Side-chain substitutions in a minibinder against UPF0246 protein G3O08_03970

The starting design was a helical minibinder of 87 residues that sat against its target, the bacterial UPF0246 protein G3O08_03970, through helices 2, 3 and 4 and one connecting loop. All structures and binding effects described here were computed, and none was measured.

Target sequence: MMILLSPAKTLDFESKSPMEEYSELLFPEKAEYLSGKLKKMSARKLKSMMDISEDLAQLNAKRYQDWSLPFNSKNAKQAVYAFQGDVYLGMEAENFSKTVMNYAQDHLRILSGLYGVLRPLDLMQPYRLEMGTKWVITPKTTSLYKYWKKALTTEIKGAIAATDSKFLLNLASQEYAKAIDFKQIEIPVIAPEFKEERGDKFQMISFFAKKARGMMAAYIVKNKISELEDLKGFDSEGYTFNERLSDIGKDKWVFTRKST

Starting binder sequence: GVTAEEFNADYDKLAANYDKMNPEQKQYLEWAKPLFQDIESGKLTPEEAERNMREAIESLYMMIIQSQLPGSPERKAAEEKLALLKQ

Computed backbone of the complex, before any changes:
Amino acid sequence: MMILLSPAKTLDFESKSPMEEYSELLFPEKAEYLSGKLKKMSARKLKSMMDISEDLAQLNAKRYQDWSLPFNSKNAKQAVYAFQGDVYLGMEAENFSKTVMNYAQDHLRILSGLYGVLRPLDLMQPYRLEMGTKWVITPKTTSLYKYWKKALTTEIKGAIAATDSKFLLNLASQEYAKAIDFKQIEIPVIAPEFKEERGDKFQMISFFAKKARGMMAAYIVKNKISELEDLKGFDSEGYTFNERLSDIGKDKWVFTRKST
Amino acid sequence: GVTAEEFNADYDKLAANYDKMNPEQKQYLEWAKPLFQDIESGKLTPEEAERNMREAIESLYMMIIQSQLPGSPERKAAEEKLALLKQ
């Protein structure tokens, strides 16, 4: 089963990677093109375009000044260990065995505004560029969605074919998933929902839902889940498949847990 | 580990800036308020209290990390407190 993940805004380039192995970017020239344009922007322009603090704008202006190919273990870090967000807190990829990580390398794809799509072990440098950033890149390329859609859709179809995946599991946010043309994906696309039960109500709480997406990605790669029925075995941190809220015939998969 | 006094001090400091938080941070803090009351009052079993405190510590210190620049003293302290959960 092929899995889509969102990136994280928070990055960790301070700690050492637990893995020596790495792979190279899938789209180095497309990333270099975007980085080159961002490098020419002032911190003030980055601040307004990305709607970030002055300090984050200064940080990211420096990041783009320093951004350069080629990547190696001294100037870059594997994507799965560099992202420090709620999804990655849930996945705990630092605890993956080499066998599990090799499976993850084939079955996980991390979406990114700068890099397009990353495999877990693809080297990356620090950045800030959300896929939904309001940026007219050229008169004919008016968004990152237009910039990436064809390349990413082709890459994901290739990954599906190379792994003989029967399902695409969309664990990415809508902001990132929109970079893929799902109409061209010829296998079922499933986007599981994760809700907190408190009293008689079910509510999506963003922090918990993001962490659960990471935990589900880990569940799948650790157990090499290939059949949709086996998703019902996901029980991390009290989640269970909720038959009442689900409609498998319409590809609606809902997991819930009791909130305390 | 993280003590209740440490947690409450860090929670109060984060919550003092509630109006500057993003919608996701606000959502969590509003959701978590009754949980902390139940922990303090003893309405939860010891096992429920431990599980809920672990999640609360993760959520709080992740929010602090996400609001801070790399290498800041506040971020480093929060990262250290998260690391205590994995011992």

Binder helix 2 lay along target M204 to K210, with W31 resting on target R198, I205, F208 and S259. In helix 3, binder S59 and M62 met target F207, while E55 and E58 formed salt bridges with target R257 and K211, respectively. The following loop leaned on target D55, L56 and L59, and helix 4 added polar contacts. Each mutant was compared with the parent sequence, meaning the best design up to that point.

The first mutant combined N52Q in helix 3 with R75Q in helix 4, and predicted binding was essentially unchanged. Binder N52 had packed against target T260 and hydrogen-bonded to it, whereas the longer glutamine only grazed target K258 to T260. Binder R75 had hydrogen-bonded to target Q84 and the backbone of L11, and Q75 found no steady partner. Those hydrogen bonds seemed dispensable, although new packing of binder E55 on target F208 may have offset their loss. Neither substitution was kept.

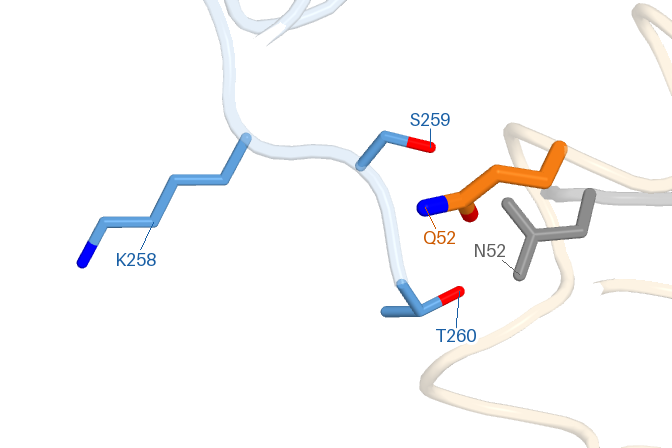
Binder N52Q beside target K258, S259 and T260, with the old side chain in gray, the new one in orange and target residues in blue. The close-ups each come from a single predicted structure, whose polar contacts are dashed; a bond that most other predictions lack is treated as absent in the text.

E24D, in helix 2, was predicted to be harmless but brought no gain. Aspartate is one methylene shorter than glutamate, yet it preserved the hydrogen bond and packing with target S206 and the salt bridge to target K210. Either acid could apparently do the job, and E24 stayed.

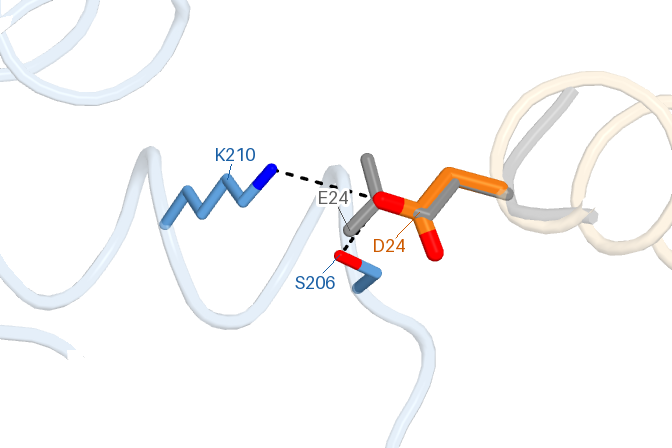
Binder E24D with target S206 and K210.

With E79H and K86E together in helix 4, predicted affinity decreased. The histidine packed against target Q84, which E79 had only brushed. The charge reversal at binder position 86 replaced a salt bridge to target E94 with two neighboring acids, and binder Y28 and N52 also lost contacts. Repulsion from target E94 was a plausible cause, but neither substitution was tested alone, and both were dropped.

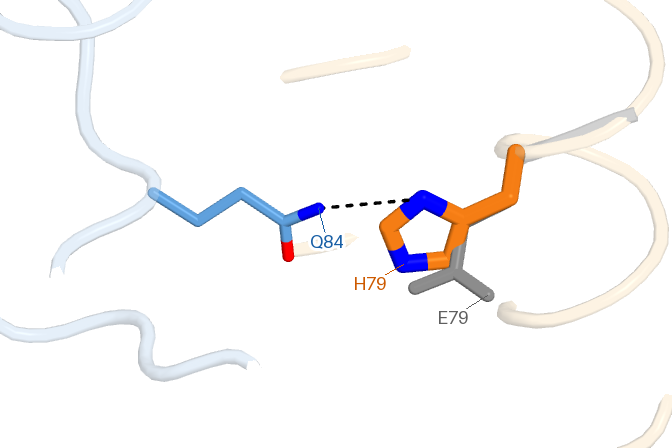
Binder E79H next to target Q84.

Q27E and D38S, both in helix 2, greatly improved predicted binding. Binder Q27 had packed on target I205 and hydrogen-bonded to the backbone of M204 and S206, while E27 made only glancing contact with M204. Binder position 38 had no steady target contact before or after. Meanwhile, target F208 lost its packing with binder Y28 and gained packing with binder E55. These contacts did not explain so large a gain, and neither substitution could be credited separately. Both entered the parent sequence.

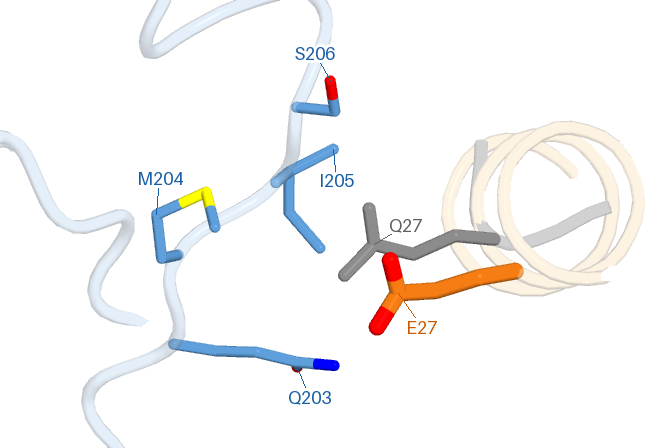
Binder Q27E alongside target Q203, M204, I205 and S206.

The mutant carrying E58A and K86E was far less likely to bind, by the model. In the parent sequence, E58 lay against target L89 and paired with target K211, and K86 paired with target E94. The mutant could not be placed on the target with confidence, so its contacts were unknown. Removing the binder's side of both salt bridges may have been responsible, and the pair was discarded.

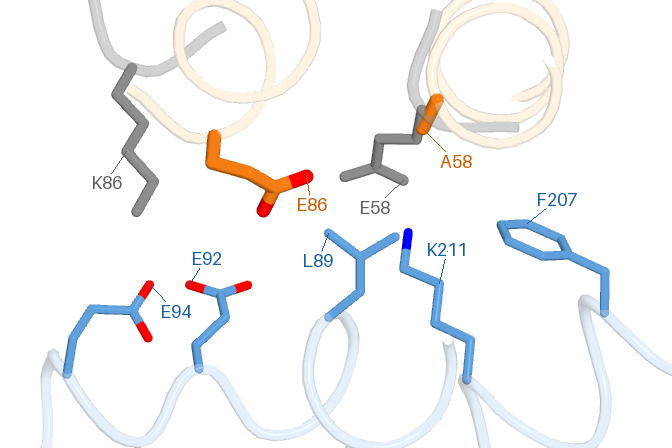
Binder E58A and K86E with target L89, E92, E94, F207 and K211.

Predicted affinity increased with E55L, in helix 3. The glutamate had touched target F208 and formed a salt bridge with target R257, but it also sat near the negative charge of target E237. Leucine kept the F208 contact and shed both charge interactions. A nonpolar side chain probably suited the aromatic ring better, and relief from repulsion may have helped pay for the lost salt bridge. Binder E27 also gained packing on target S206 and a hydrogen bond to the backbone of F207. E55L joined Q27E and D38S in the parent sequence.

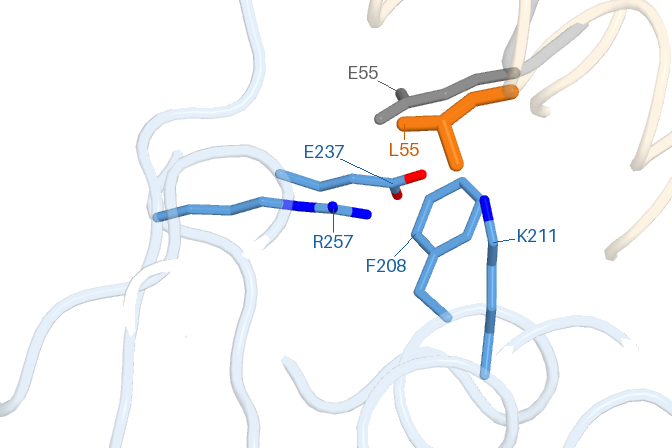
Binder E55L among target F208, K211, E237 and R257.

Combining the reversion L55E with E58A sharply reduced predicted binding. Binder E55 regained its salt bridge to target R257, along with its unfavorable closeness to E237, and did not pack on F208. Binder E58 had by now been lying against target L89, F207 and K211 while pairing with that lysine, and alanine scarcely reached L89. Both substitutions could have contributed, and neither was retained.

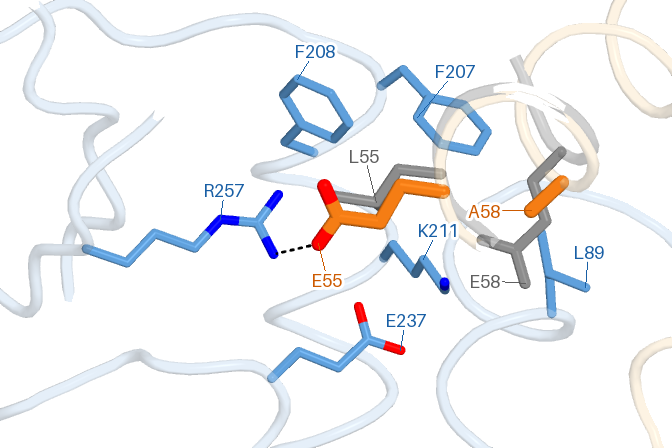
Binder L55E and E58A with target L89, F207, F208, K211, E237 and R257.

K81F, in helix 4, was predicted to be very harmful. Neither lysine nor phenylalanine made steady contact with the target, and the only contact lost was the hydrogen bond from binder Q66 to target D86. An effect on the binder's own fold or positioning was possible, but the contacts left the size of the drop unexplained. K81 stayed.

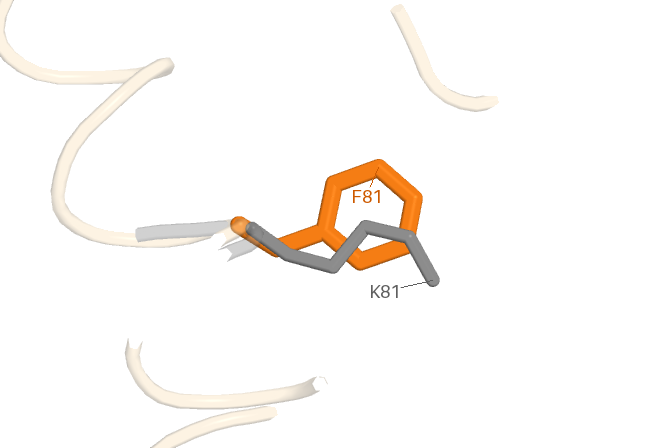
Binder K81F, with no target residue near enough to be drawn.

Predicted affinity decreased steeply when E24D was paired with E58A. This time binder D24 only skimmed target S206 and K210, with no salt bridge. Binder A58 still touched target F207 but had lost L89 and K211, and binder M62 came away from target G85. Both target lysines had thus lost their salt bridges. Since E24D had been tolerated alone, though in an earlier parent sequence, E58A was the likelier cause. The mutant was set aside.

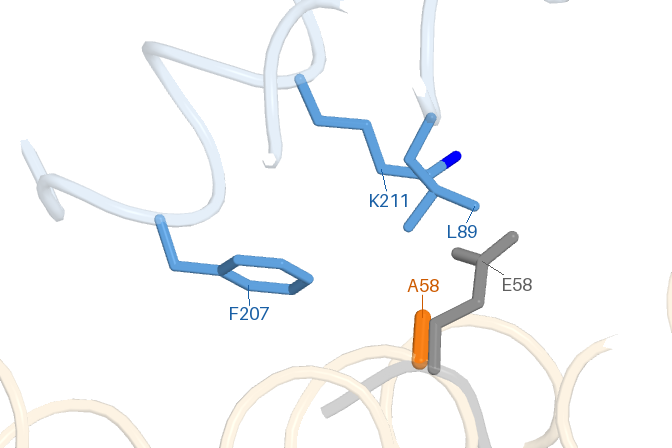
Binder E58A facing target L89, F207 and K211.

Q68E, in the loop after helix 3, left predicted binding about the same. Neither the amide nor the acid held a steady contact with the target, so the added charge presumably had little to attract or repel. The parent sequence kept Q68.

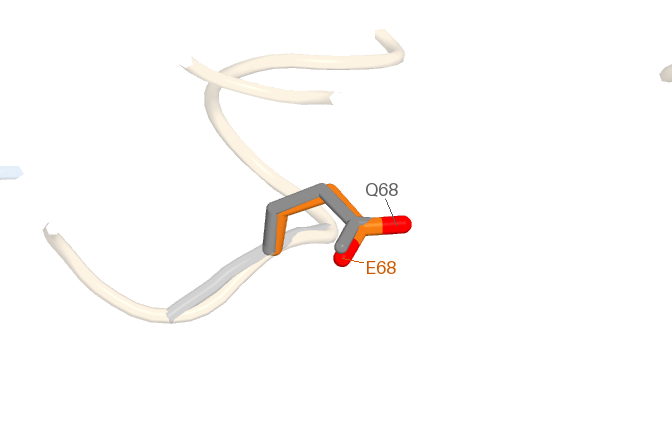
Binder Q68E, with no target residue within drawing range.

By the model, W31R in helix 2 together with R54E in helix 3 made the design much less likely to bind. The broad indole of binder W31 had covered target R198, I205, F208 and S259, whereas binder R54 had only light contact with target K211 and E237. No reliable bound arrangement emerged for the mutant. Arginine would be a poor replacement for a ring on that partly hydrophobic surface and would bring positive charge toward target R198, but a contribution from R54E could not be excluded. Both were rejected.

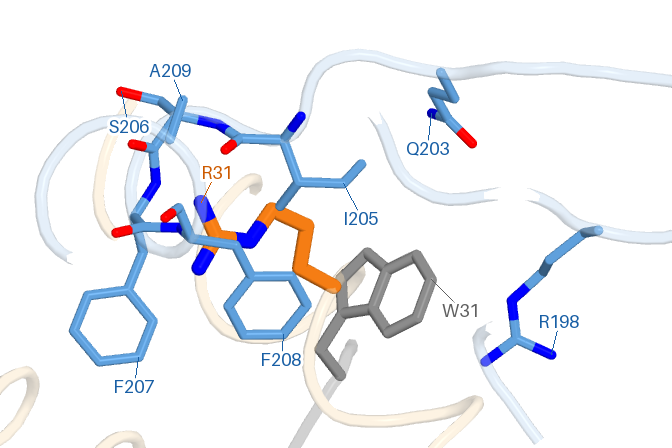
Binder W31R, laid onto the earlier design's pose, near target R198, I205, F207 and F208.

S59L and Q66N, both in helix 3, caused a large reduction in predicted binding. The small binder S59 had fitted against target F207, and leucine reached both F207 and F208. The shorter amide at binder position 66 hydrogen-bonded to target T10 in place of D86. Contacts along helix 2 shifted too, with binder L35 leaving target F208 and binder E27 losing its bond to the F207 backbone. The leucine may have crowded the interface, or the D86 bond may have mattered. The additional hydrophobic contact was not enough, and neither substitution was kept.

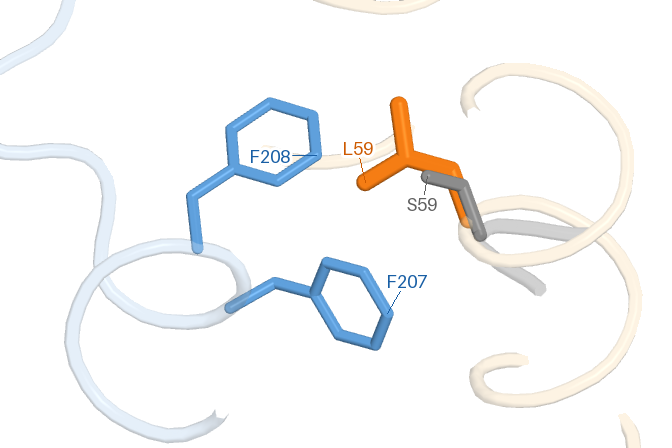
Binder S59L against target F207 and F208.

On its own, E58A was predicted to be strongly harmful. Alanine made no steady target contact, giving up both the salt bridge to target K211 and the packing on L89, F207 and K211. Glutamate seemed to serve twice here, with its methylenes against nonpolar surface and its carboxylate against the lysine. This substitution alone was enough for a large loss, consistent with the double mutants that contained it, and E58 remained.

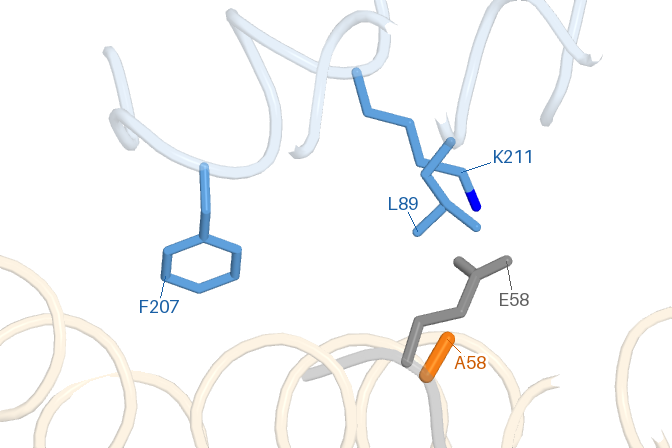
Binder E58A beside target L89, F207 and K211.

The charge reversal E58K greatly decreased predicted affinity. Lysine has a long aliphatic stem, but it did not take over the packing on target L89 and F207, and it hardly met target K211. Although it removed the like-charge pairing with target E237, repulsion from K211 probably kept it from settling into the site. It was not carried forward.

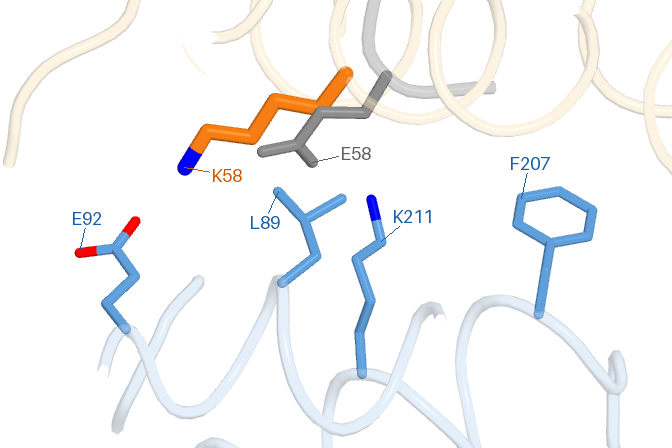
Binder E58K with target L89, E92, F207 and K211.

With L55M, predicted binding was effectively unchanged. Methionine kept the packing on target F208 and extended to target E237 and R257, while helix 2 gained some contacts and lost others. The position appeared to accept either nonpolar side chain, and leucine was retained.

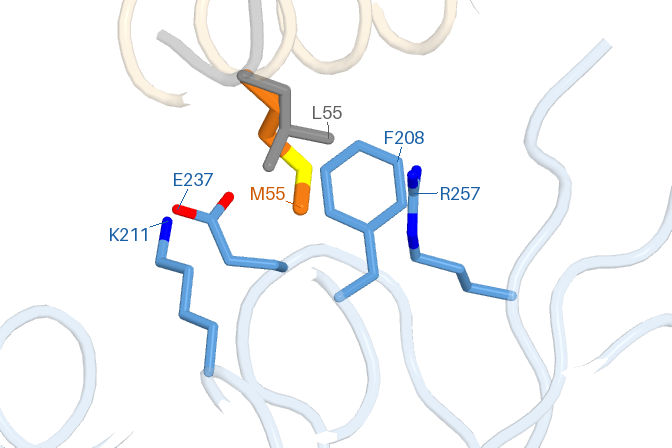
Binder L55M among target F208, K211, E237 and R257.

The best design overall carried Q27E, D38S and E55L. Its predicted binding was greatly improved over the starting design, and its interface was modelled with confidence.

Final binder sequence: GVTAEEFNADYDKLAANYDKMNPEQKEYLEWAKPLFQSIESGKLTPEEAERNMRLAIESLYMMIIQSQLPGSPERKAAEEKLALLKQ

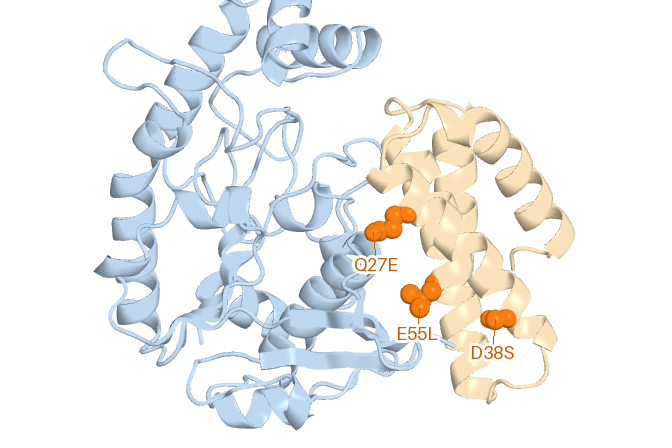
The final complex, with the target in pale blue, the binder in pale orange and the side chains changed by Q27E, D38S and E55L as orange spheres.

Taken together, the predictions favored a binder that covered target F207 and F208 and paired with the charges around them. On the F208 side, that meant tryptophan at binder position 31, supported by L35, and a nonpolar leucine or methionine at 55. On the F207 side, binder Y28, a small S59 and M62 supplied packing, and glutamate at 58 was the clearest requirement. Binder E55 and E58 both formed salt bridges near target E237, yet only E55 was profitably replaced, so a salt bridge alone said little about a residue's worth.

Around that core, the predictions favored binder E27 and S38 as a pair, with E27 finally hydrogen-bonding to the backbone of target S206 and F207. Less directly, they supported an acid at binder position 24 for target K210, glutamine at 66 for target D86 and lysine at 86 for target E94. The substitutions to avoid were alanine or lysine at binder position 58 and phenylalanine at 81, even though the latter had no steady target contact. W31R with R54E, S59L with Q66N, and E79H with K86E were also predicted to be harmful, though only tested as pairs.